# Sequence changes in a helical minibinder against a DUF1905 domain-containing protein

## The target and its site

The target is a DUF1905 domain-containing protein from Prolixibacteraceae; the name marks a domain of unknown function. The binder is a minibinder of 88 residues, built mainly from helices. Everything below, structures and rankings alike, comes from computation; no binding has been measured.

Target sequence: MTKKFKFEATLINGPFKGVYAEFPFDSHKEFGTKRHVWCQVSIDGHVVSMNLLPNGKGGHWLHLKKEIRDKIGKREGDNITIELQQAPKPRTVEIPDYLQWLLDNDCDMKKYFDKLPISGKKFWIQHIEESKNDDTKVERVNRFFEFLHKHYAHKS

Starting binder sequence: MWSESVRKRLGPEGLKLLDEVQEKLIKSGPRNRRRQNVLLRAFLVVESGDPKKLPRLEKRLSEALSPEEVREFIERLRREAEEKRRRR

Modelled complex:
Amino acid sequence: MTKKFKFEATLINGPFKGVYAEFPFDSHKEFGTKRHVWCQVSIDGHVVSMNLLPNGKGGHWLHLKKEIRDKIGKREGDNITIELQQAPKPRTVEIPDYLQWLLDNDCDMKKYFDKLPISGKKFWIQHIEESKNDDTKVERVNRFFEFLHKHYAHKS
Amino acid sequence: MWSESVRKRLGPEGLKLLDEVQEKLIKSGPRNRRRQNVLLRAFLVVESGDPKKLPRLEKRLSEALSPEEVREFIERLRREAEEKRRRR
């Protein structure tokens, strides 16, 4: 049961030349956290999922990347209409069967893989899956396991 | 260990061959990277049914197993690859 918010916001400039829309409600009261809140949002009817970010002043705001701004035809100073709902963060990555098998056969490597953040898992799996032939796939798996060892095997 | 999807795609004989290759490589020594490479190539042969993948696998098997063991696995894998291609 997730509350849905509807509000208007004026796009403002913020850190790192970013463009933001402030969330006008009490973020701590509404979400019980001062951290990022994963949301599904509709911005002038354009549906996207993104984090509602802490703004450093006790509230939250949305970072509207240029891609989104271009799609809705808006810029700093413009008004937008937002519908926002907290959503479960995606927590899964699809692991190819061969990779799962290799990990199951190497307990240290499985341990390191489990420590790798989801974004890193997705990057490496995509890189391995983009290989054009088996020799490249084997090489990319080797490089992935070397990377895992280098970054997570500090106590052996 | 094996998902339902993998069991259907590789079939019982394909899975048996992969398990046997793994068992033999464990007995041949603890070189994880060498074992990893051979296991991946064996998986890809069984999954694809492509006999053009066999020479590379044979080369890697020969680095770890006896000539007799290599010939046995390659012949069985070739038969599995031919069977799988006929079903496609």
């Amino acid at each position: 049961m997730t509350k849905k918010f509807k509000f208007e916001a004026t796009l403002i400039n913020g850190p790192f030349k970013g463009v933001y829309a402030e969330f006008p409600f009490d973020s701590h009261k509404e979400f019980g956290t001062k951290r990022h809140v994963w949301c599904q949002v509709s911005i002038d009817g354009h549906v996207v999922s993104m984090n509602l970010l802490p703004n450093g002043k006790g509230g939250h705001w949305l970072h509207l990347k240029k891609e989104i701004r271009d799609k809705i035809g808006k810029r700093e100073g413009d008004n937008i209409t937002i519908e926002l709902q907290q959503a479960p963060k995606p927590r899964t990555v699809e692991i190819p069967d061969y990779l799962q098998w290799l990990l199951d056969n190497d307990c240290d490597m499985k341990k390191y893989f489990d420590k790798l953040p989801i974004s890193g898992k997705k990057f490496w799996i995509q890189h391995i899956e983009e290989s054009k032939n088996d020799d490249t796939k084997v090489e990319r798996v080797n490089r992935f396991f070397e990377f895992l060892h280098k970054h997570y095997a500090h106590k052996s | 260990m094996w998902s339902e999807s993998v069991r259907k795609r590789l079939g019982p004989e394909g899975l048996k061959l992969l398990d046997e290759v793994q068992e033999k490589l464990i007995k041949s020594g603890p070189r994880n990277r060498r074992r990893q490479n051979v296991l991946l190539r064996a998986f890809l042969v069984v999954e694809s049914g492509d006999p053009k993948k066999l020479p590379r696998l044979e080369k890697r098997l020969s680095e770890a197993l006896s000539p007799e063991e290599v010939r046995e696995f390659i012949e069985r894998l070739r038969r599995e690859a031919e069977e799988k291609r006929r079903r496609r």

The site lies mostly on helices of the target. Its greasy part includes the target's Tyr98, Trp101, Leu102, Val138, Val141 and Phe145. Around these sit many acidic residues, among them Asp97, Asp104, Asp106, Asp134, Asp135 and Glu146, with Asn105 and Asn142 adding polar groups. The starting binder answers with leucines and aromatics toward the greasy part, and with arginines and a lysine toward the acids. Each mutant below is compared with the parent, meaning the best design so far.

## Helices 1 to 3 over Trp101 and Val138

The first mutant combines Gln22→Arg on binder helix 2 with Gln36→Asn on helix 3. It ranks better than the starting design, so both mutations enter the parent. In the starting design, Gln22 hydrogen-bonds to the target's Trp101 and Asn105 and packs against Asn105; Arg22 keeps only the packing. Gln36 touches target Leu102 and Phe145 and hydrogen-bonds to Asn142; Asn36 keeps the first two contacts and loses the hydrogen bond. The contacts alone therefore do not account for the gain. One plausible contribution is the positive charge of Arg22 beside an acidic surface, but the pair is not separated here.

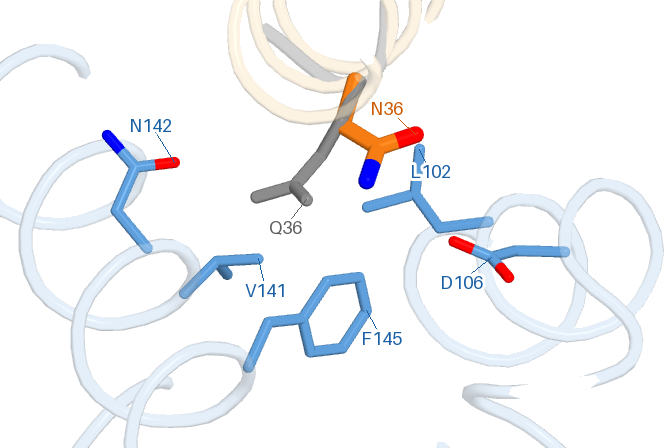
Close-up of Gln36→Asn, with the old side chain in gray, the new one in orange and target residues Leu102, Asp106, Val141, Asn142 and Phe145 in blue. Here and below, any dashes link polar atoms that lie close in one sampled model; some don't hold up in repeat predictions, and the text doesn't count them.

The next mutant carries Val6→Leu on helix 1 and Leu18→Met on helix 2. It ranks far worse, and the parent stands. Yet Leu6 still packs on target Asp97 and adds contact with Trp101, while Met18 stays against Trp101 as Leu18 does. Elsewhere, binder Ser5 and Arg22 gain hydrogen bonds to target Asp97 and Asn105, and the Arg35 side chain loses one to the backbone of Asn105. Nothing in this list explains so large a drop, and the two mutations cannot be told apart.

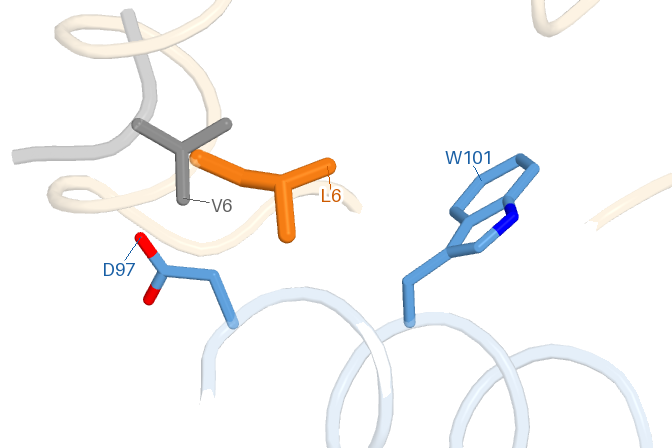
Close-up of Val6→Leu beside target residues Asp97 and Trp101.

Leu40→Gly, in the middle of binder helix 3, is tried alone. Predicted binding is greatly reduced, and the mutation is dropped. Leu40 packs on the target's Tyr98, Val138 and Val141, in the greasy part of the site. Glycine has no side chain to fill that space, and the model does not place it reliably. Loss of hydrophobic contact is the likely reason.

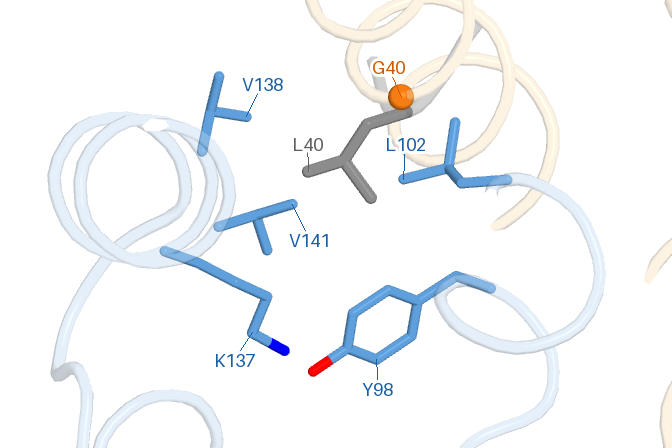
Close-up of Leu40→Gly, with target residues Tyr98, Leu102, Lys137, Val138 and Val141.

## The N-terminal loop and the charged rim

Trp2→Phe changes the aromatic residue in the loop ahead of binder helix 1. The mutant is predicted to bind more tightly, and Phe2 joins the parent. Trp2 packs on target Trp101; Phe2 does the same and also touches Asp104. Next to it, binder Ser3 now packs on and hydrogen-bonds to target Gln100, and its backbone hydrogen-bonds to Asp104. Some contacts disappear in exchange: Val6 with Asp97, Arg35 with the backbone of Asn105, and Leu44 with Lys137. A smaller ring that is still aromatic may suit Trp101 while leaving the loop room to settle.

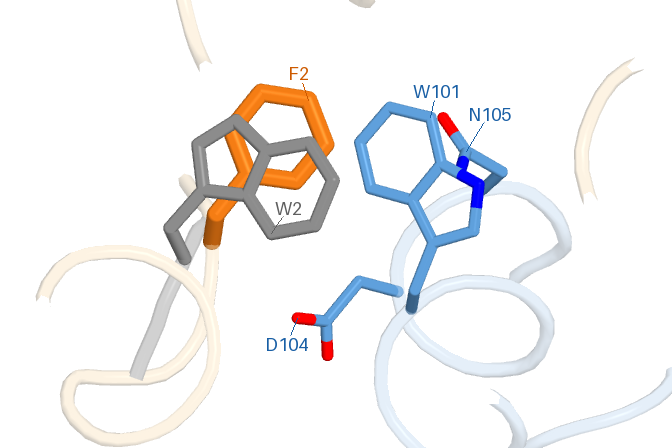
Close-up of Trp2→Phe, with target residues Trp101, Asp104 and Asn105.

Arg22→Tyr and Arg33→Ser come together in the next mutant, one on helix 2 and the other on helix 3. The result ranks far worse, so both arginines stay. Arg22 packs on target Asn105 and hydrogen-bonds to it; Tyr22 retains the packing alone. Arg33 forms a salt bridge with target Glu146, whereas Ser33 has only a slight contact with Asn142. Binder Arg31 gains a salt bridge with Asp106, but Phe2 leaves Asp104 and Ser3 leaves Gln100. Removing two positive charges from a binder facing an acidic site is a reasonable explanation, though the share of each mutation is unknown.

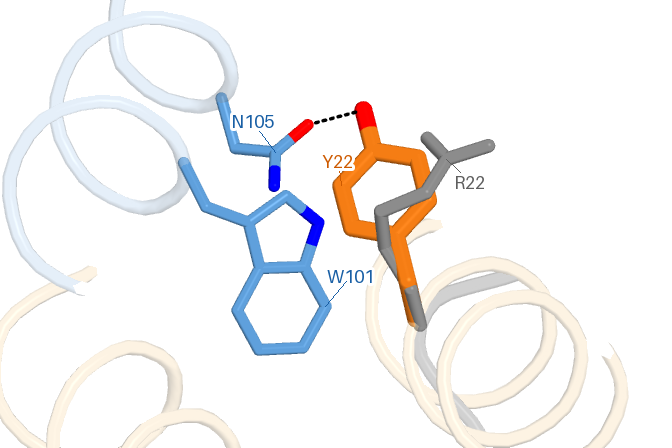
Close-up of Arg22→Tyr, with target residues Trp101 and Asn105.

Arg9→Lys on helix 1 is paired with Gly29→Arg in the loop before helix 3. This mutant ranks better, and both mutations are carried forward. Lys9 reproduces what Arg9 does, packing on target Asp97 and forming a salt bridge with it. Neither Gly29 nor Arg29 holds a steady contact with the target. The one other change is that binder Leu44 packs on Lys137 again. The contacts give little basis for the improvement; the added positive charge at position 29 may help at longer range, but that is only a possibility.

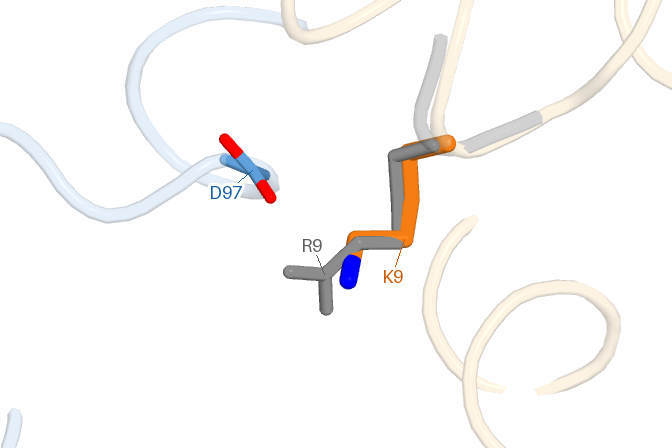
Close-up of Arg9→Lys beside target residue Asp97.

## Around Asp97, Trp101 and Asn142

Leu10→Tyr on helix 1 and Asn37→Asp on helix 3 are introduced together. Predicted binding is reduced, and the parent is kept. Leu10 packs on target Trp101, while Tyr10 turns to Asp97, packing on it and hydrogen-bonding to it. Asn37 packs on Val138 and hydrogen-bonds to Asn142; Asp37 keeps only Val138. Phe2 also loses Asp104, and Ser3 loses its side-chain contacts with Gln100. This mutant cannot show which change matters.

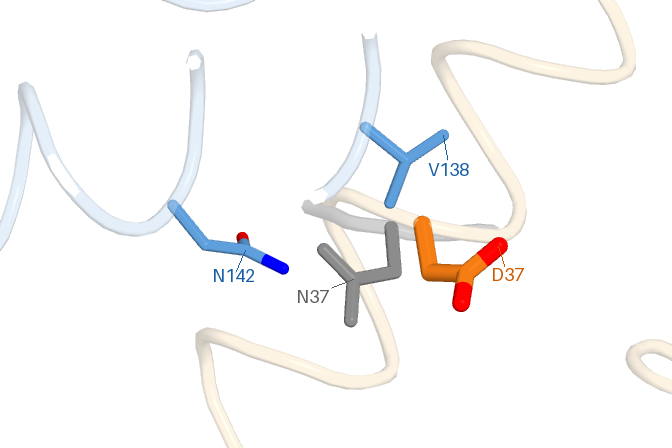
Close-up of Asn37→Asp in the mutant that also carries Leu10→Tyr, with target residues Val138 and Asn142.

Asn37→Asp is then tested alone. Predicted binding is essentially unchanged, and the parent remains as it is. Asp37 again packs on target Val138 without the hydrogen bond to Asn142, but here binder Asn36 makes a hydrogen bond to Asn142 instead. That replacement may explain the even result. The mutation by itself, then, does not account for the weaker ranking of the previous pair.

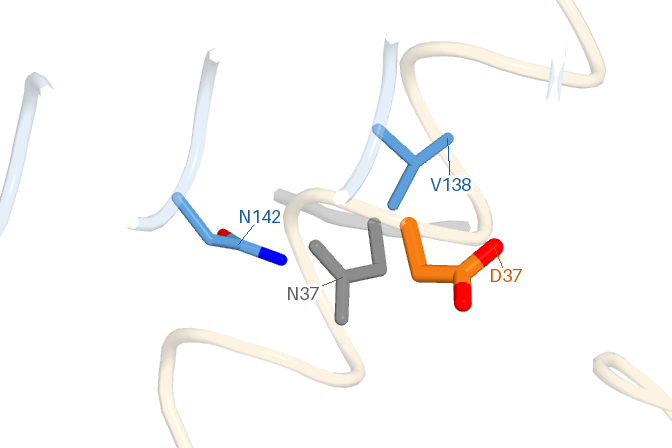
Close-up of Asn37→Asp as a single mutation, with target residues Val138 and Asn142.

Leu18→Phe places an aromatic ring on helix 2, opposite target Trp101. It ranks far worse, and Leu18 stays. Phe18 still packs on Trp101, so the contact survives in name. Ser3 loses its hydrogen bond to Gln100, and Asn36 its packing on Phe145. The larger ring may simply fit this spot less well than leucine.

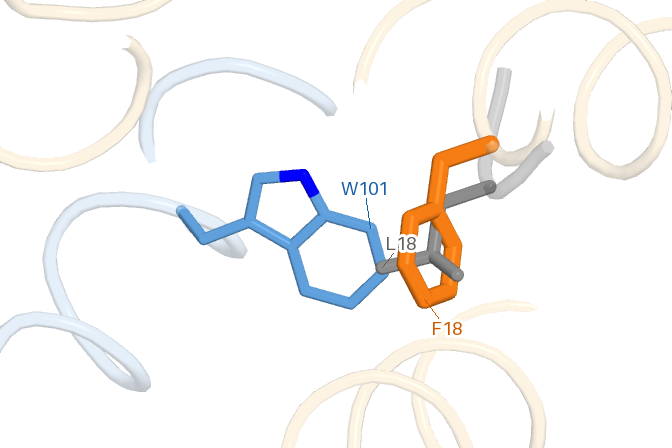
Close-up of Leu18→Phe against target residue Trp101.

Asn36→Gln restores the starting residue at this position, now within the improved parent. The mutant ranks about level, so Asn36 is retained. Both side chains pack on target Phe145, and the only listed loss is the salt bridge between binder Arg35 and Asp106. Asparagine and glutamine are both uncharged amides differing modestly in size, which fits the small effect.

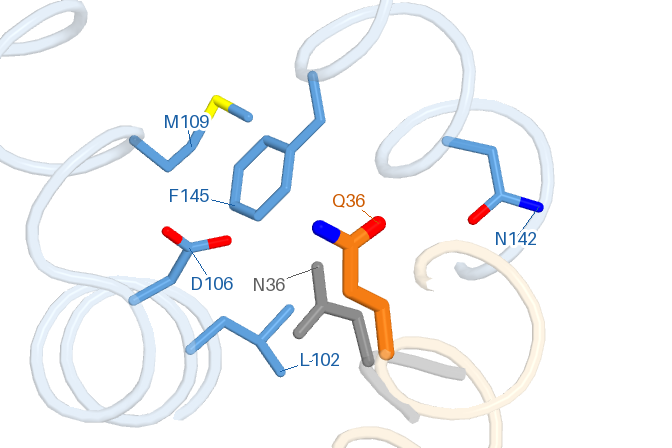
Close-up of Asn36→Gln, with target residues Leu102, Asp106, Met109, Asn142 and Phe145.

## The Asp106 edge

Asn32→Arg lies at the start of helix 3, where Asn32 has no steady contact with the target. The change makes no clear difference to predicted binding, and the parent stands. Arg32 does form a salt bridge with target Asp106 and packs on Met109 and Phe145. Meanwhile the N-terminal loop shifts its contacts: Phe2 and Ser3 move to Asp97, giving up Asp104 and the side-chain contacts with Gln100. The gains and losses may offset one another.

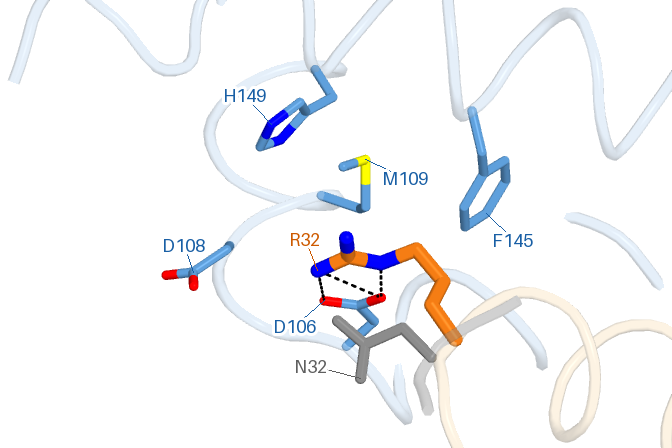
Close-up of Asn32→Arg as a single mutation, with target residues Asp106, Asp108, Met109, Phe145 and His149.

Leu18→Phe and Asn32→Arg are next combined. The double mutant is predicted to bind far more weakly, and neither mutation is kept. Phe18 packs on target Trp101, and Arg32 again reaches Asp106 and Met109. Since Asn32→Arg alone is neutral and Leu18→Phe alone is strongly unfavorable, the drop most likely follows Phe18, and the new salt bridge does not rescue it.

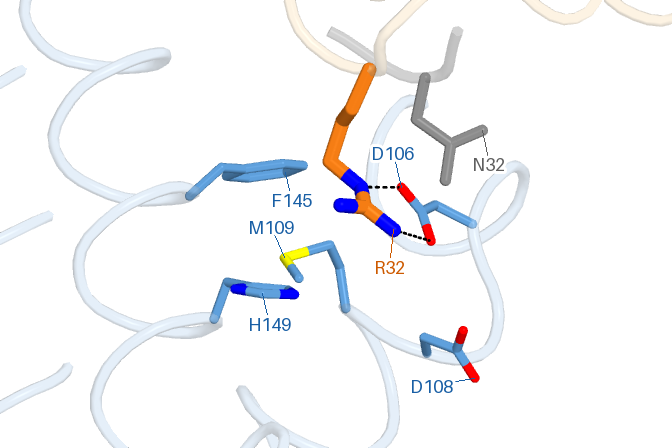
Close-up of Asn32→Arg in the mutant that also carries Leu18→Phe, with target residues Asp106, Asp108, Met109, Phe145 and His149.

Leu10→Tyr returns, this time with Asn32→Arg. The pair ranks about the same as the parent, which is not replaced. Tyr10 exchanges the packing on target Trp101 for packing and a hydrogen bond at Asp97, and Arg32 makes its salt bridge with Asp106. Tyrosine can offer both a ring and a polar group, so it may compensate here for the lost leucine contact. Phe2 and Ser3 again lose Asp104 and Gln100 contacts, without a visible penalty.

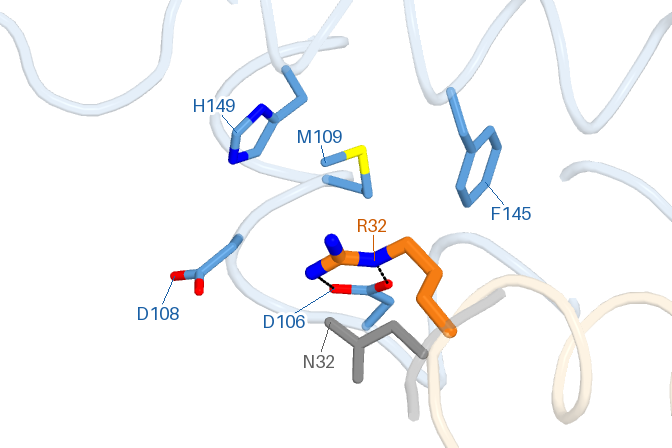
Close-up of Asn32→Arg in the mutant that also carries Leu10→Tyr, with target residues Asp106, Asp108, Met109, Phe145 and His149.

## From Trp101 to Lys137

Phe2→Leu and Leu18→Glu both alter residues that pack on target Trp101. The mutant ranks far worse and is set aside. Neither new side chain is placed reliably by the model, whereas Phe2 touches Trp101 and Asp104 and Leu18 touches Trp101. A negatively charged glutamate is a poor substitute for leucine beside a greasy tryptophan in acidic surroundings. How much Leu2 adds to the loss remains open.

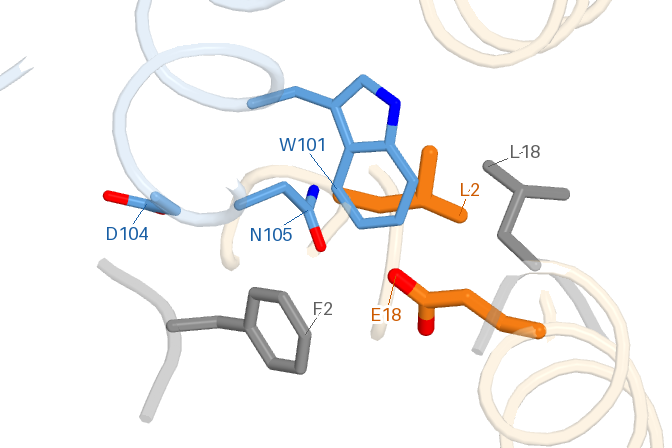
Close-up of Phe2→Leu and Leu18→Glu, with target residues Trp101, Asp104 and Asn105.

Phe2→Gln is joined by Glu47→Val on helix 3. Predicted binding is weaker, and the parent is unchanged. Gln2 makes only marginal contact with target Trp101, Asp104 and Asn105. Glu47 sits near Asp97, a like charge, so its removal could have been expected to help; Val47 has no steady contact. Ser3 also loses side-chain hydrogen bonds to Gln100 and Asp104. The likeliest cause is the loss of an aromatic ring against Trp101, although the mutations are not separated.

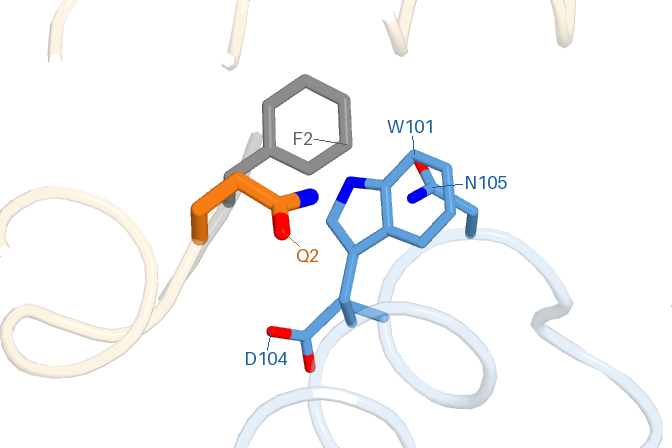
Close-up of Phe2→Gln, with target residues Trp101, Asp104 and Asn105.

Ser5→Asn on helix 1 and Leu44→Tyr on helix 3 form another pair. It ranks far worse, leaving the parent in place. Ser5 has only slight contact with target Asp97 and Gln100, and Asn5 has no steady one. Leu44 packs on Tyr98, Asp134 and Lys137; Tyr44 loses Tyr98. The bulkier, more polar tyrosine may suit this spot less well than leucine, but Asn5 cannot be excluded as a contributor.

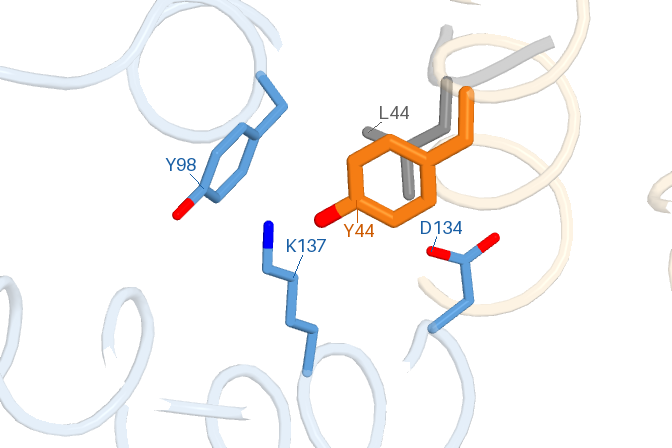
Close-up of Leu44→Tyr, with target residues Tyr98, Asp134 and Lys137.

## The best design

The overall best design carries Trp2→Phe, Arg9→Lys, Gln22→Arg, Gly29→Arg and Gln36→Asn. It ranks far better than the starting design, and its interface is predicted with confidence.

Final binder sequence: MFSESVRKKLGPEGLKLLDEVREKLIKSRPRNRRRNNVLLRAFLVVESGDPKKLPRLEKRLSEALSPEEVREFIERLRREAEEKRRRR

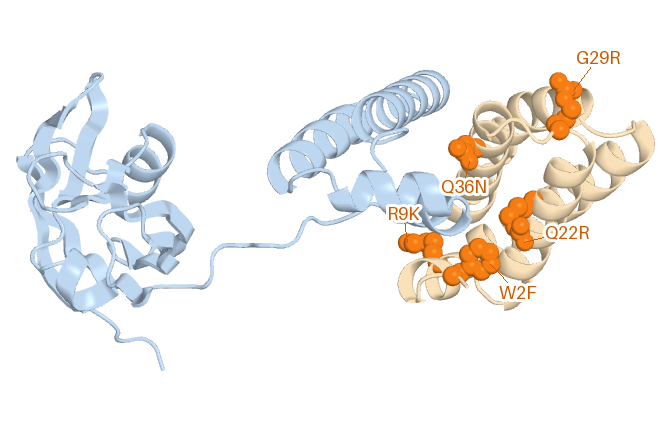
The whole final complex, with the target in pale blue, the binder in pale orange and the side chains that differ from the starting design as orange spheres.

## What this target wants from a binder

The predictions favor a greasy core closed around the target's Trp101, Tyr98 and Val138. Binder position 18 is the most demanding: leucine is preferred, phenylalanine alone is strongly unfavorable, and methionine and glutamate appear only in pairs that rank far worse. Position 40 needs a hydrophobic side chain, since glycine there costs a great deal. Position 44 also seems to favor leucine, with less certainty. At position 2 an aromatic residue is favored, phenylalanine over tryptophan; leucine and glutamine fare poorly, but only alongside other mutations.

Around this core, the acidic rim favors positive charge. Lysine or arginine at position 9 can pair with target Asp97, and arginines at 22 and 33 appear worth keeping, though they are removed only together. Arg41, Lys53 and Arg56 face Asp134 and Asp135 in the same way but are never varied. More charge is not automatically better: Arg32 gains a salt bridge with Asp106 and no predicted advantage.

Other positions are tolerant. Position 36 accepts asparagine or glutamine, position 37 asparagine or aspartate, and position 10 can take tyrosine in one pairing but not clearly in another. What the predictions advise against is emptying the greasy core, or putting polar, charged or ill-fitting side chains into it. They also caution that a longer list of contacts does not guarantee a better rank.